Interviewer: What is the target?

Designer: It is the damage-inducible protein DinB from Chloroflexota, or possibly one domain of it.

Interviewer: The target sequence is MDDPIATAWQTHGRLNLEFVAAIPAEALAARLNDKGRSVGAILAHLHHNRLAWLEPAAPDLMAGVAKVDKEGMVDTAVLLTALPTSADAIAALLTRSLAAGGKVKGFGGQAASFFGYLVAHESYHHGEIGLILGHTGFALDNKTAYGLWNWK

The starting design, a 92-residue minibinder, is MSDDFDDDEEFDIRPLTEEEFKAIMRRFDDLRDRLEEKYEEVKGDKRKADEVLVAIAILHGKKLYLKQLHKGGVNIPVKMIDNFIEYLEEFL

A model of the two together, with the target as the first chain:
């Protein structure tokens, strides 16, 4: 039986990977200013934020999650390898939490609310990346500009 | 008139004016209010309630995404926003 929350998370993960794949490698270093994170660092932050929630909630689900260096350069191949692994771990956490009464350990709220938090957090950062890319001359192609809207 | 359209022309890609942005924010807020009313209607049915909560979460995320793009003057696929709203209206 398909769970709507887990299904929506899988769709979000697919759209995120398509977005990442479309960013030119040289654009990963782009940033709005010297104090802001680069595009690549923001994408790595999506992964690390997922891990920060996974560790207290389900440390056993961390075993399959690829590591991404918080302070090193991040390339597209590293991101495309790592992000599916944290997405799969979050999917497993959501499924486990739904089977066990619906609350997500460590978050203190229902799985739907945790899904909502993750989508909101990551969508904000997708917008931040779009702003940086537009400002720094790395405009995304039209297919990518559509992509994060295409939940169907 | 040309009958050869591509995806860019179909989706009307351009930066939003302030007036357009405000209109879209009102459409998003109206849809959120309608989805919240639907949630109250169906909350006794866990699957339907979860479907509506998913729609509300997705809408909120795209509101945040769009605010950032508008702040940056970035091209927006305006017609895709219509398609997105129509998709979420399926949850009503």
């Amino acid at each position: 039986m398909d769970d709507p929350i887990a299904t929506a998370w899988q769709t979000h993960g697919r759209l995120n990977l398509e977005f990442v794949a479309a960013i030119p490698a040289e654009a990963l270093a782009a940033r709005l200013n010297d104090k802001g994170r680069s595009v690549g660092a923001i994408l790595a932050h999506l992964h690390h934020n997922r891990l920060a929630w996974l560790e207290p909630a389900a440390p056993d689900l961390m075993a399959g999650v690829a590591k991404v260096d918080k302070e090193g350069m991040v390339d597209t191949a590293v991101l495309l390898t790592a992000l599916p692994t944290s997405a799969d771990a979050i999917a497993a956490l959501l499924t486990r939490s739904l089977a066990a009464g619906g609350k997500v350990k460590g978050f203190g709220g229902q799985a739907a609310s945790f899904f909502g938090y993750l989508v909101a957090h990551e969508s904000y950062h997708h917008g931040e990346i779009g702003l940086i890319l537009g400002h720094t001359g790395f405009a995304l192609d039209n297919k990518t500009a559509y992509g994060l809207w295409n939940w169907k | 008139m040309s009958d050869d359209f591509d995806d860019d022309e179909e989706f009307d890609i351009r930066p939003l004016t302030e007036e357009e942005f405000k209109a879209i924010m009102r459409r998003f807020d109206d849809l959120r209010d309608r989805l919240e009313e639907k949630y109250e209607e169906v909350k006794g049915d866990k699957r339907k309630a979860d479907e509506v909560l998913v729609a509300i979460a997705i809408l909120h995320g795209k509101k945040l995404y769009l605010k950032q793009l508008h702040k940056g003057g970035v091209n927006i696929p305006v017609k895709m926003i219509d398609n997105f709203i129509e998709y979420l209206e399926e949850f009503l």

Where does it sit?

Designer: Its third helix lies across a largely helical site, from target Pro4 and Ile5, past Phe115, to Leu131. Its fourth helix meets the target's tail, around Trp149 and Trp151. All structures and binding changes here are computed predictions, not observations.

Interviewer: If I introduce Ile81→Tyr and Tyr87→Gln into the binder, does predicted binding go down?

Designer: Yes, it drops sharply. Ile81 rests on target Trp149, and Tyr87 on target Trp151 and Lys152. The variant cannot be placed reliably. Crowding at 81 or losing the ring at 87 could be responsible.

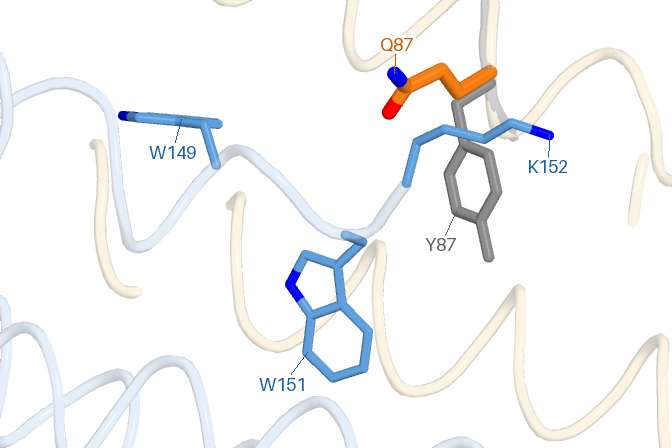
Tyr87→Gln overlaid on the earlier pose, with the old side chain gray, the new one orange, and target Trp149, Trp151 and Lys152 blue. Dashes in these pictures mark polar contacts in a single prediction; some don't hold up in repeat predictions, and the text doesn't count them.

Interviewer: Would the Lys62→Ile, Tyr65→Met variant bind less well than the parent sequence, still our starting design?

Designer: Yes, far less well in the prediction. Lys62 hydrogen-bonds to the backbone of target Leu148, which isoleucine's side chain cannot do. Tyr65 nestles among target Ser123, His126, Gly127, Leu148 and Trp149, where methionine may be too slender. No dependable pose emerges.

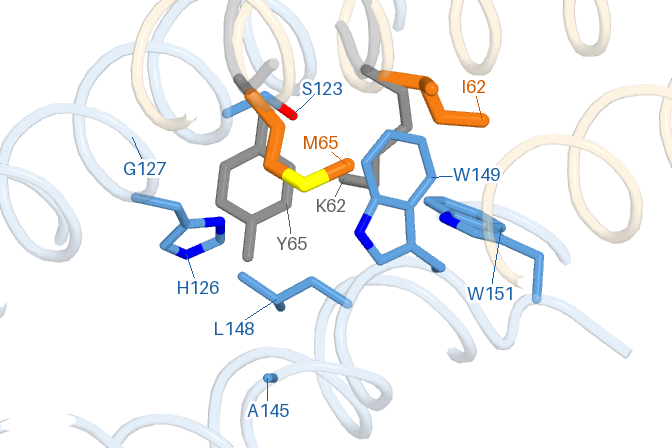
Lys62→Ile and Tyr65→Met overlaid on the earlier pose, near target His126, Leu148 and Trp149.

Interviewer: Is Asp4→Gln with Tyr87→Trp expected to be affinity-enhancing or affinity-reducing?

Designer: Expected to be enhancing, so this becomes the parent sequence. Binder position 4 has no lasting target contact either way. Trp87 keeps tyrosine's partners, target Trp151 and Lys152, and its broader ring may cover them better, though the two mutations share the credit.

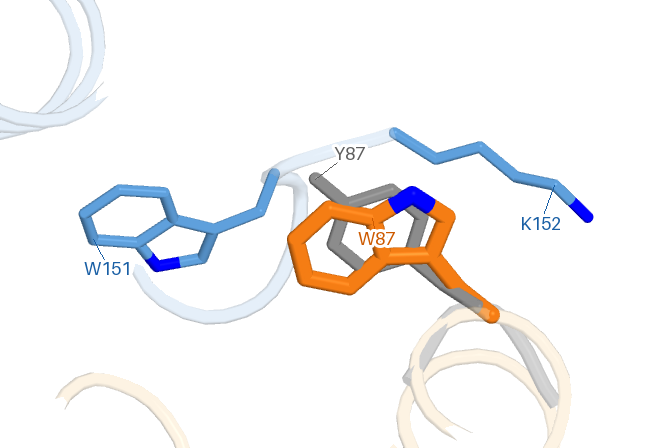
Tyr87→Trp beside target Trp151 and Lys152.

Interviewer: If I introduce Gly61→Tyr and Leu64→Lys, does binding go down?

Designer: Yes, it is predicted to fall steeply. Gly61 just grazes target Val119, Ala120 and Ser123, while Leu64 leans on Ala120. The new arrangement is uncertain, but a ring may not fit where the helices pass so closely, and lysine brings charge to a nonpolar contact.

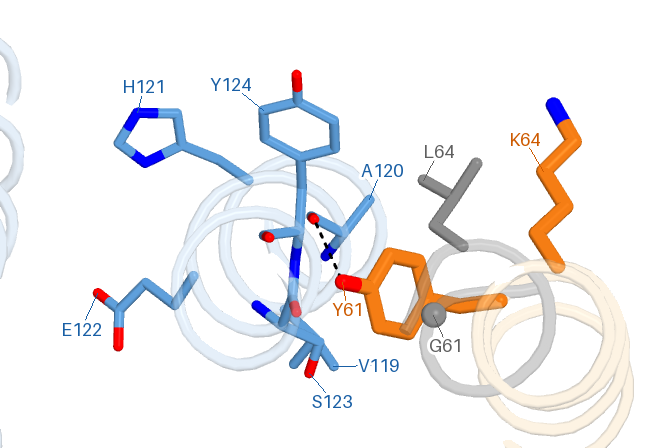
Gly61→Tyr and Leu64→Lys near target Val119, Ala120, Ser123 and Tyr124.

Interviewer: Would the Met80→Leu, Phe84→Trp variant bind less well than the parent sequence?

Designer: Yes, much less well, as modelled. Both original residues press against target Trp149, and the variant has no trustworthy pose. The replacements remain hydrophobic, so branching or extra bulk may spoil the fit.

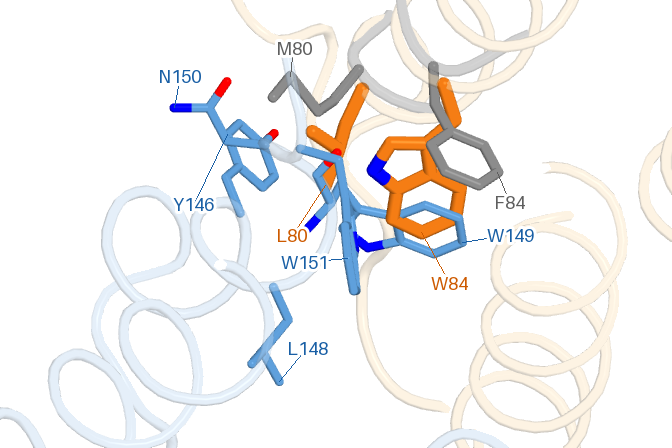
Met80→Leu and Phe84→Trp overlaid on the earlier pose, near target Tyr146, Trp149 and Trp151.

Interviewer: Is Ile13→Met with Tyr65→Thr expected to enhance or reduce affinity?

Designer: Expected to reduce it greatly. Ile13, in a binder loop, touches target Asn142 and Tyr146. Threonine is probably too short to span target His126 to Trp149 as Tyr65 does, although the placement is unresolved and methionine may contribute.

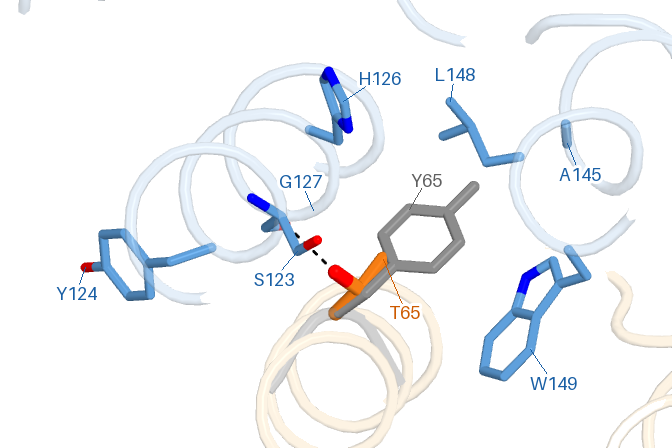
Tyr65→Thr near target Ser123, His126, Gly127 and Trp149.

Interviewer: If I introduce Asp50→Phe and Tyr65→Ile, does predicted binding go down?

Designer: Yes, a long way. Asp50 lies against target Pro4 and Ile5, near the similarly charged Asp3. Phenylalanine would remove that repulsion, but no reliable complex results. Tyr65 has been replaced in several poor variants, suggesting its ring matters, though always alongside another mutation.

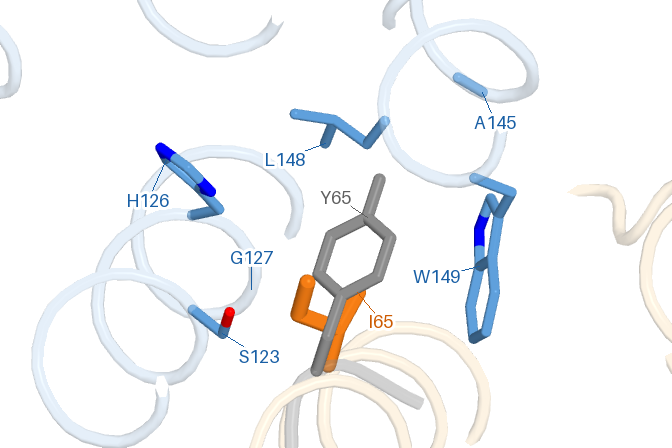
Tyr65→Ile near target His126, Gly127, Leu148 and Trp149.

Interviewer: Would the Arg47→Glu, Leu64→Met variant bind less well than the parent sequence?

Designer: Yes, far less well by prediction. Arg47 hydrogen-bonds to the backbone of target Asp2 and contacts Pro4. Glutamate loses the bond and only brushes Pro4; its charge plausibly suits the target's acidic beginning poorly. Meanwhile, Met64 meets target Tyr124 where leucine meets Ala120.

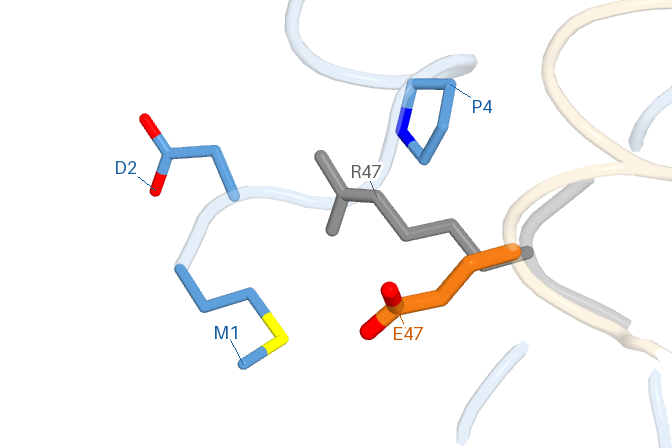
Arg47→Glu beside target Met1, Asp2 and Pro4.

Interviewer: Is Gly72→Asn with Trp87→Arg expected to be enhancing or reducing?

Designer: Expected to be strongly reducing. Gly72 makes a backbone hydrogen bond to target His135, and Trp87 covers target Trp151 and Lys152. Asparagine adds bulk, while arginine would bring a positive charge near that lysine. Without a credible pose, either explanation is tentative.

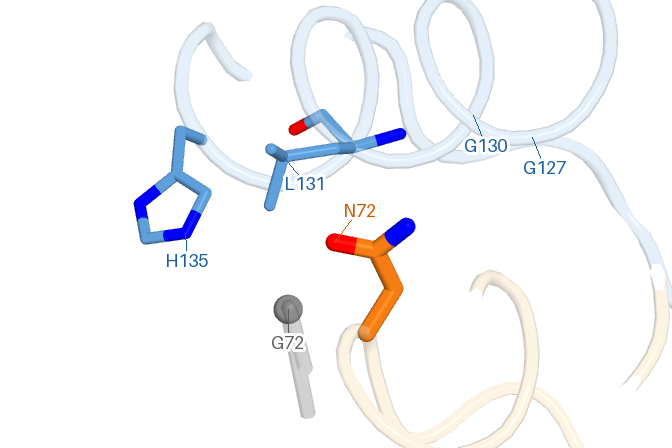
Gly72→Asn near target Gly130, Leu131 and His135.

Interviewer: If I introduce Ile13→Ser and Met80→Leu, does binding go down?

Designer: Yes, the computed drop is large. Ser13 gives up isoleucine's contacts with target Asn142 and Tyr146, and residue 80 shifts from target Trp149 to Tyr146. Binder Leu69 also leaves target Gly130. Binder Phe5 picks up target Tyr146 and Asn150, apparently without compensating.

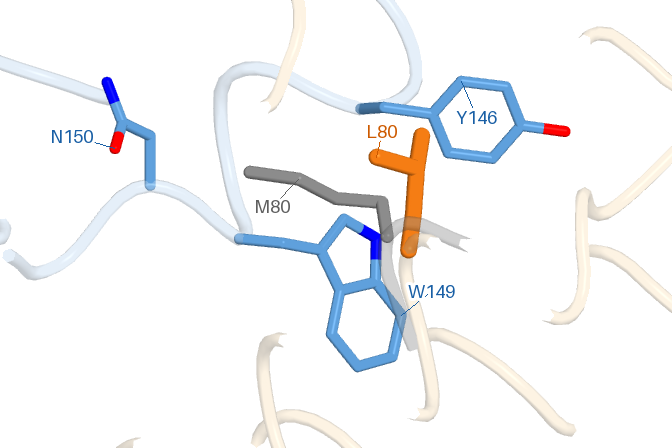
Met80→Leu near target Tyr146, Trp149 and Asn150.

Interviewer: Would the Gly72→Ser variant bind less well than the parent sequence?

Designer: Yes, it is predicted to bind much less well, and this time one mutation is responsible. Its position on the target becomes uncertain. Serine could in principle keep the backbone bond to target His135, so I infer that the spot needs glycine's small size or backbone freedom. That also fits the asparagine variant.

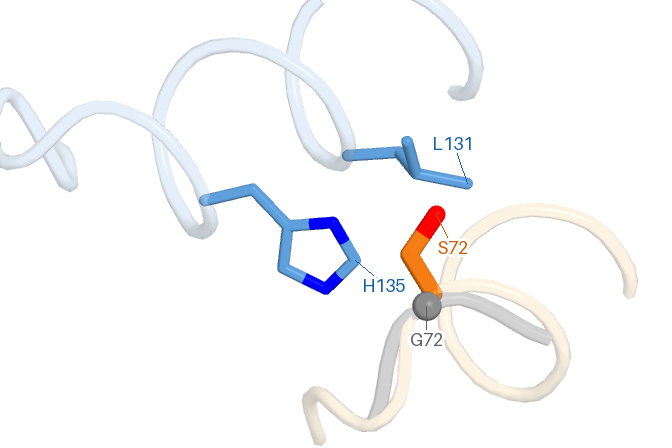
Gly72→Ser overlaid on the earlier pose, beside target Leu131 and His135.

Interviewer: Is Ile58→Val expected to enhance or reduce affinity?

Designer: Expected to enhance it, giving a new parent sequence. Valine, one carbon smaller, still touches target Trp151. Binder Met80 gains target Tyr146, while binder Lys62 loses Trp151. The surfaces may settle together more comfortably, but the contacts do not clearly explain the gain.

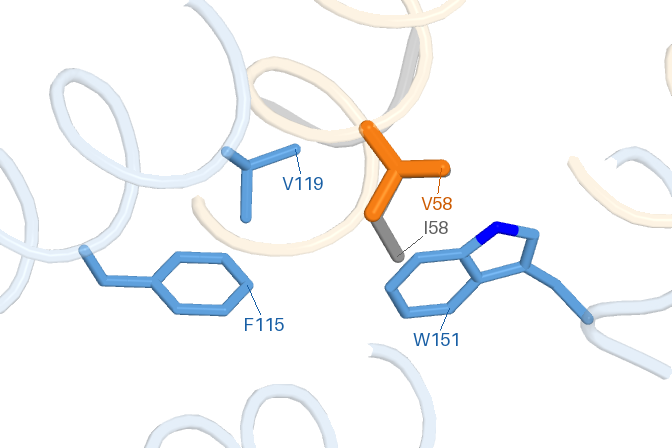
Ile58→Val near target Phe115, Val119 and Trp151.

Interviewer: If I introduce Phe11→Ile and Phe28→His, does predicted binding go down?

Designer: Yes, it drops. Phe11 contacts target Tyr146 and Phe28 contacts target Trp149; neither replacement keeps a steady partner. Binder Lys62 gains a hydrogen bond to target Ser123, but binder Gly72 loses its bond to His135 and Met80 leaves Trp149. Reduced cover over the target's aromatic rings probably contributes.

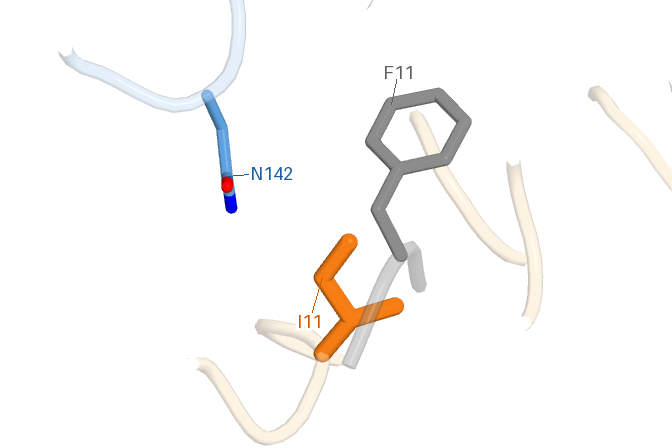
Phe11→Ile near target Asn142, with the old binder overlaid on the new pose.

Interviewer: Would the Phe11→Trp, Gly61→Asn variant bind less well than the parent sequence?

Designer: Yes, far less well in the model, with no settled placement. Tryptophan enlarges the ring facing target Tyr146, and asparagine needs room beside target Val119, Ala120 and Ser123. As with tyrosine at 61, crowding is plausible, but neither variant isolates it.

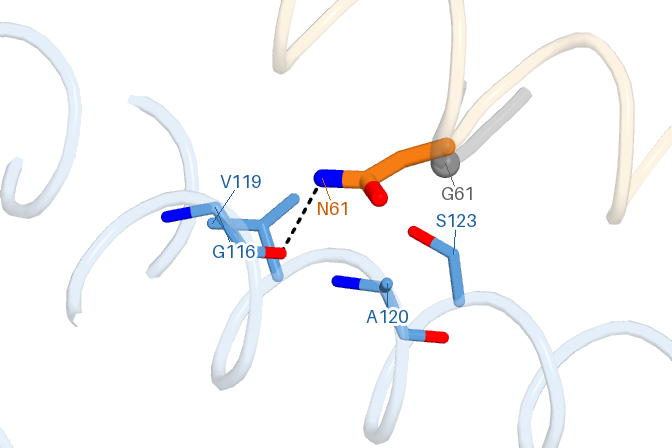
Gly61→Asn near target Gly116, Val119, Ala120 and Ser123.

Interviewer: Is Asp7→Phe with Arg47→His expected to be enhancing or reducing?

Designer: Expected to be enhancing, and both are kept. Asp7 has no stable partner, whereas Phe7 lies against target Asn142 and Lys143. His47 retains arginine's contact with target Pro4 and bond to the Asp2 backbone, and adds Met1. Elsewhere, target Tyr146 gains binder Ile13 and a backbone hydrogen bond from binder Asn75 but loses Phe11, and binder Met80 leaves target Asn150. Either mutation could drive the gain.

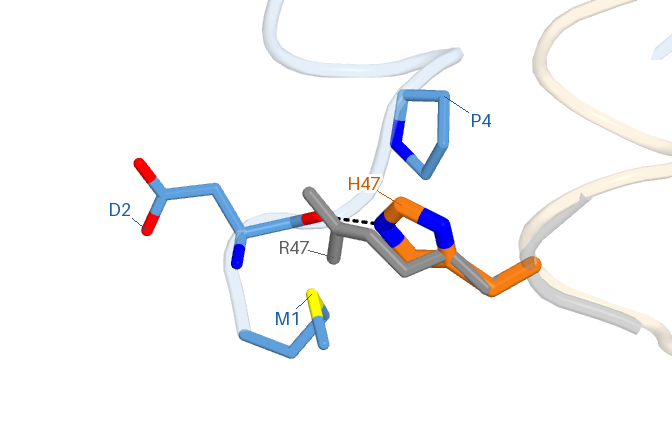
Arg47→His beside target Met1, Asp2 and Pro4.

Interviewer: Which design is best overall?

Designer: The one carrying Asp4→Gln, Asp7→Phe, Arg47→His, Ile58→Val and Tyr87→Trp. It is predicted to bind far better than the start, with a confidently modelled interface.

Its sequence is MSDQFDFDEEFDIRPLTEEEFKAIMRRFDDLRDRLEEKYEEVKGDKHKADEVLVAIAVLHGKKLYLKQLHKGGVNIPVKMIDNFIEWLEEFL

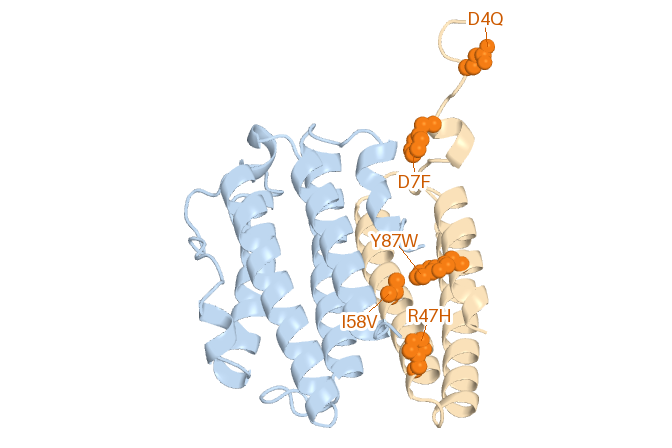
The final complex, with the target pale blue, the binder pale orange and side chains that differ from the start as orange spheres.

Interviewer: What does this target want from a binder?

Designer: The predictions favor hydrophobic cover for its aromatic tail. Binder Phe28, Met80, Ile81 and Phe84 surround target Trp149, Val58 and a large ring at 87 meet target Trp151, and Ile13 and Phe7 lie by target Asn142. Along the binder's third helix, they favor nonpolar Val54 and Leu64, aromatic Tyr65, glycine at 61 and 72, and hydrogen-bond donors at 47 and 62 for the target's backbone.

They argue against a negative charge at 47, removing the rings at 65 or 87, and adding side chains at those glycines. Most of this comes from paired mutations; only the preferences for valine over isoleucine at 58 and glycine over serine at 72 rest on single changes.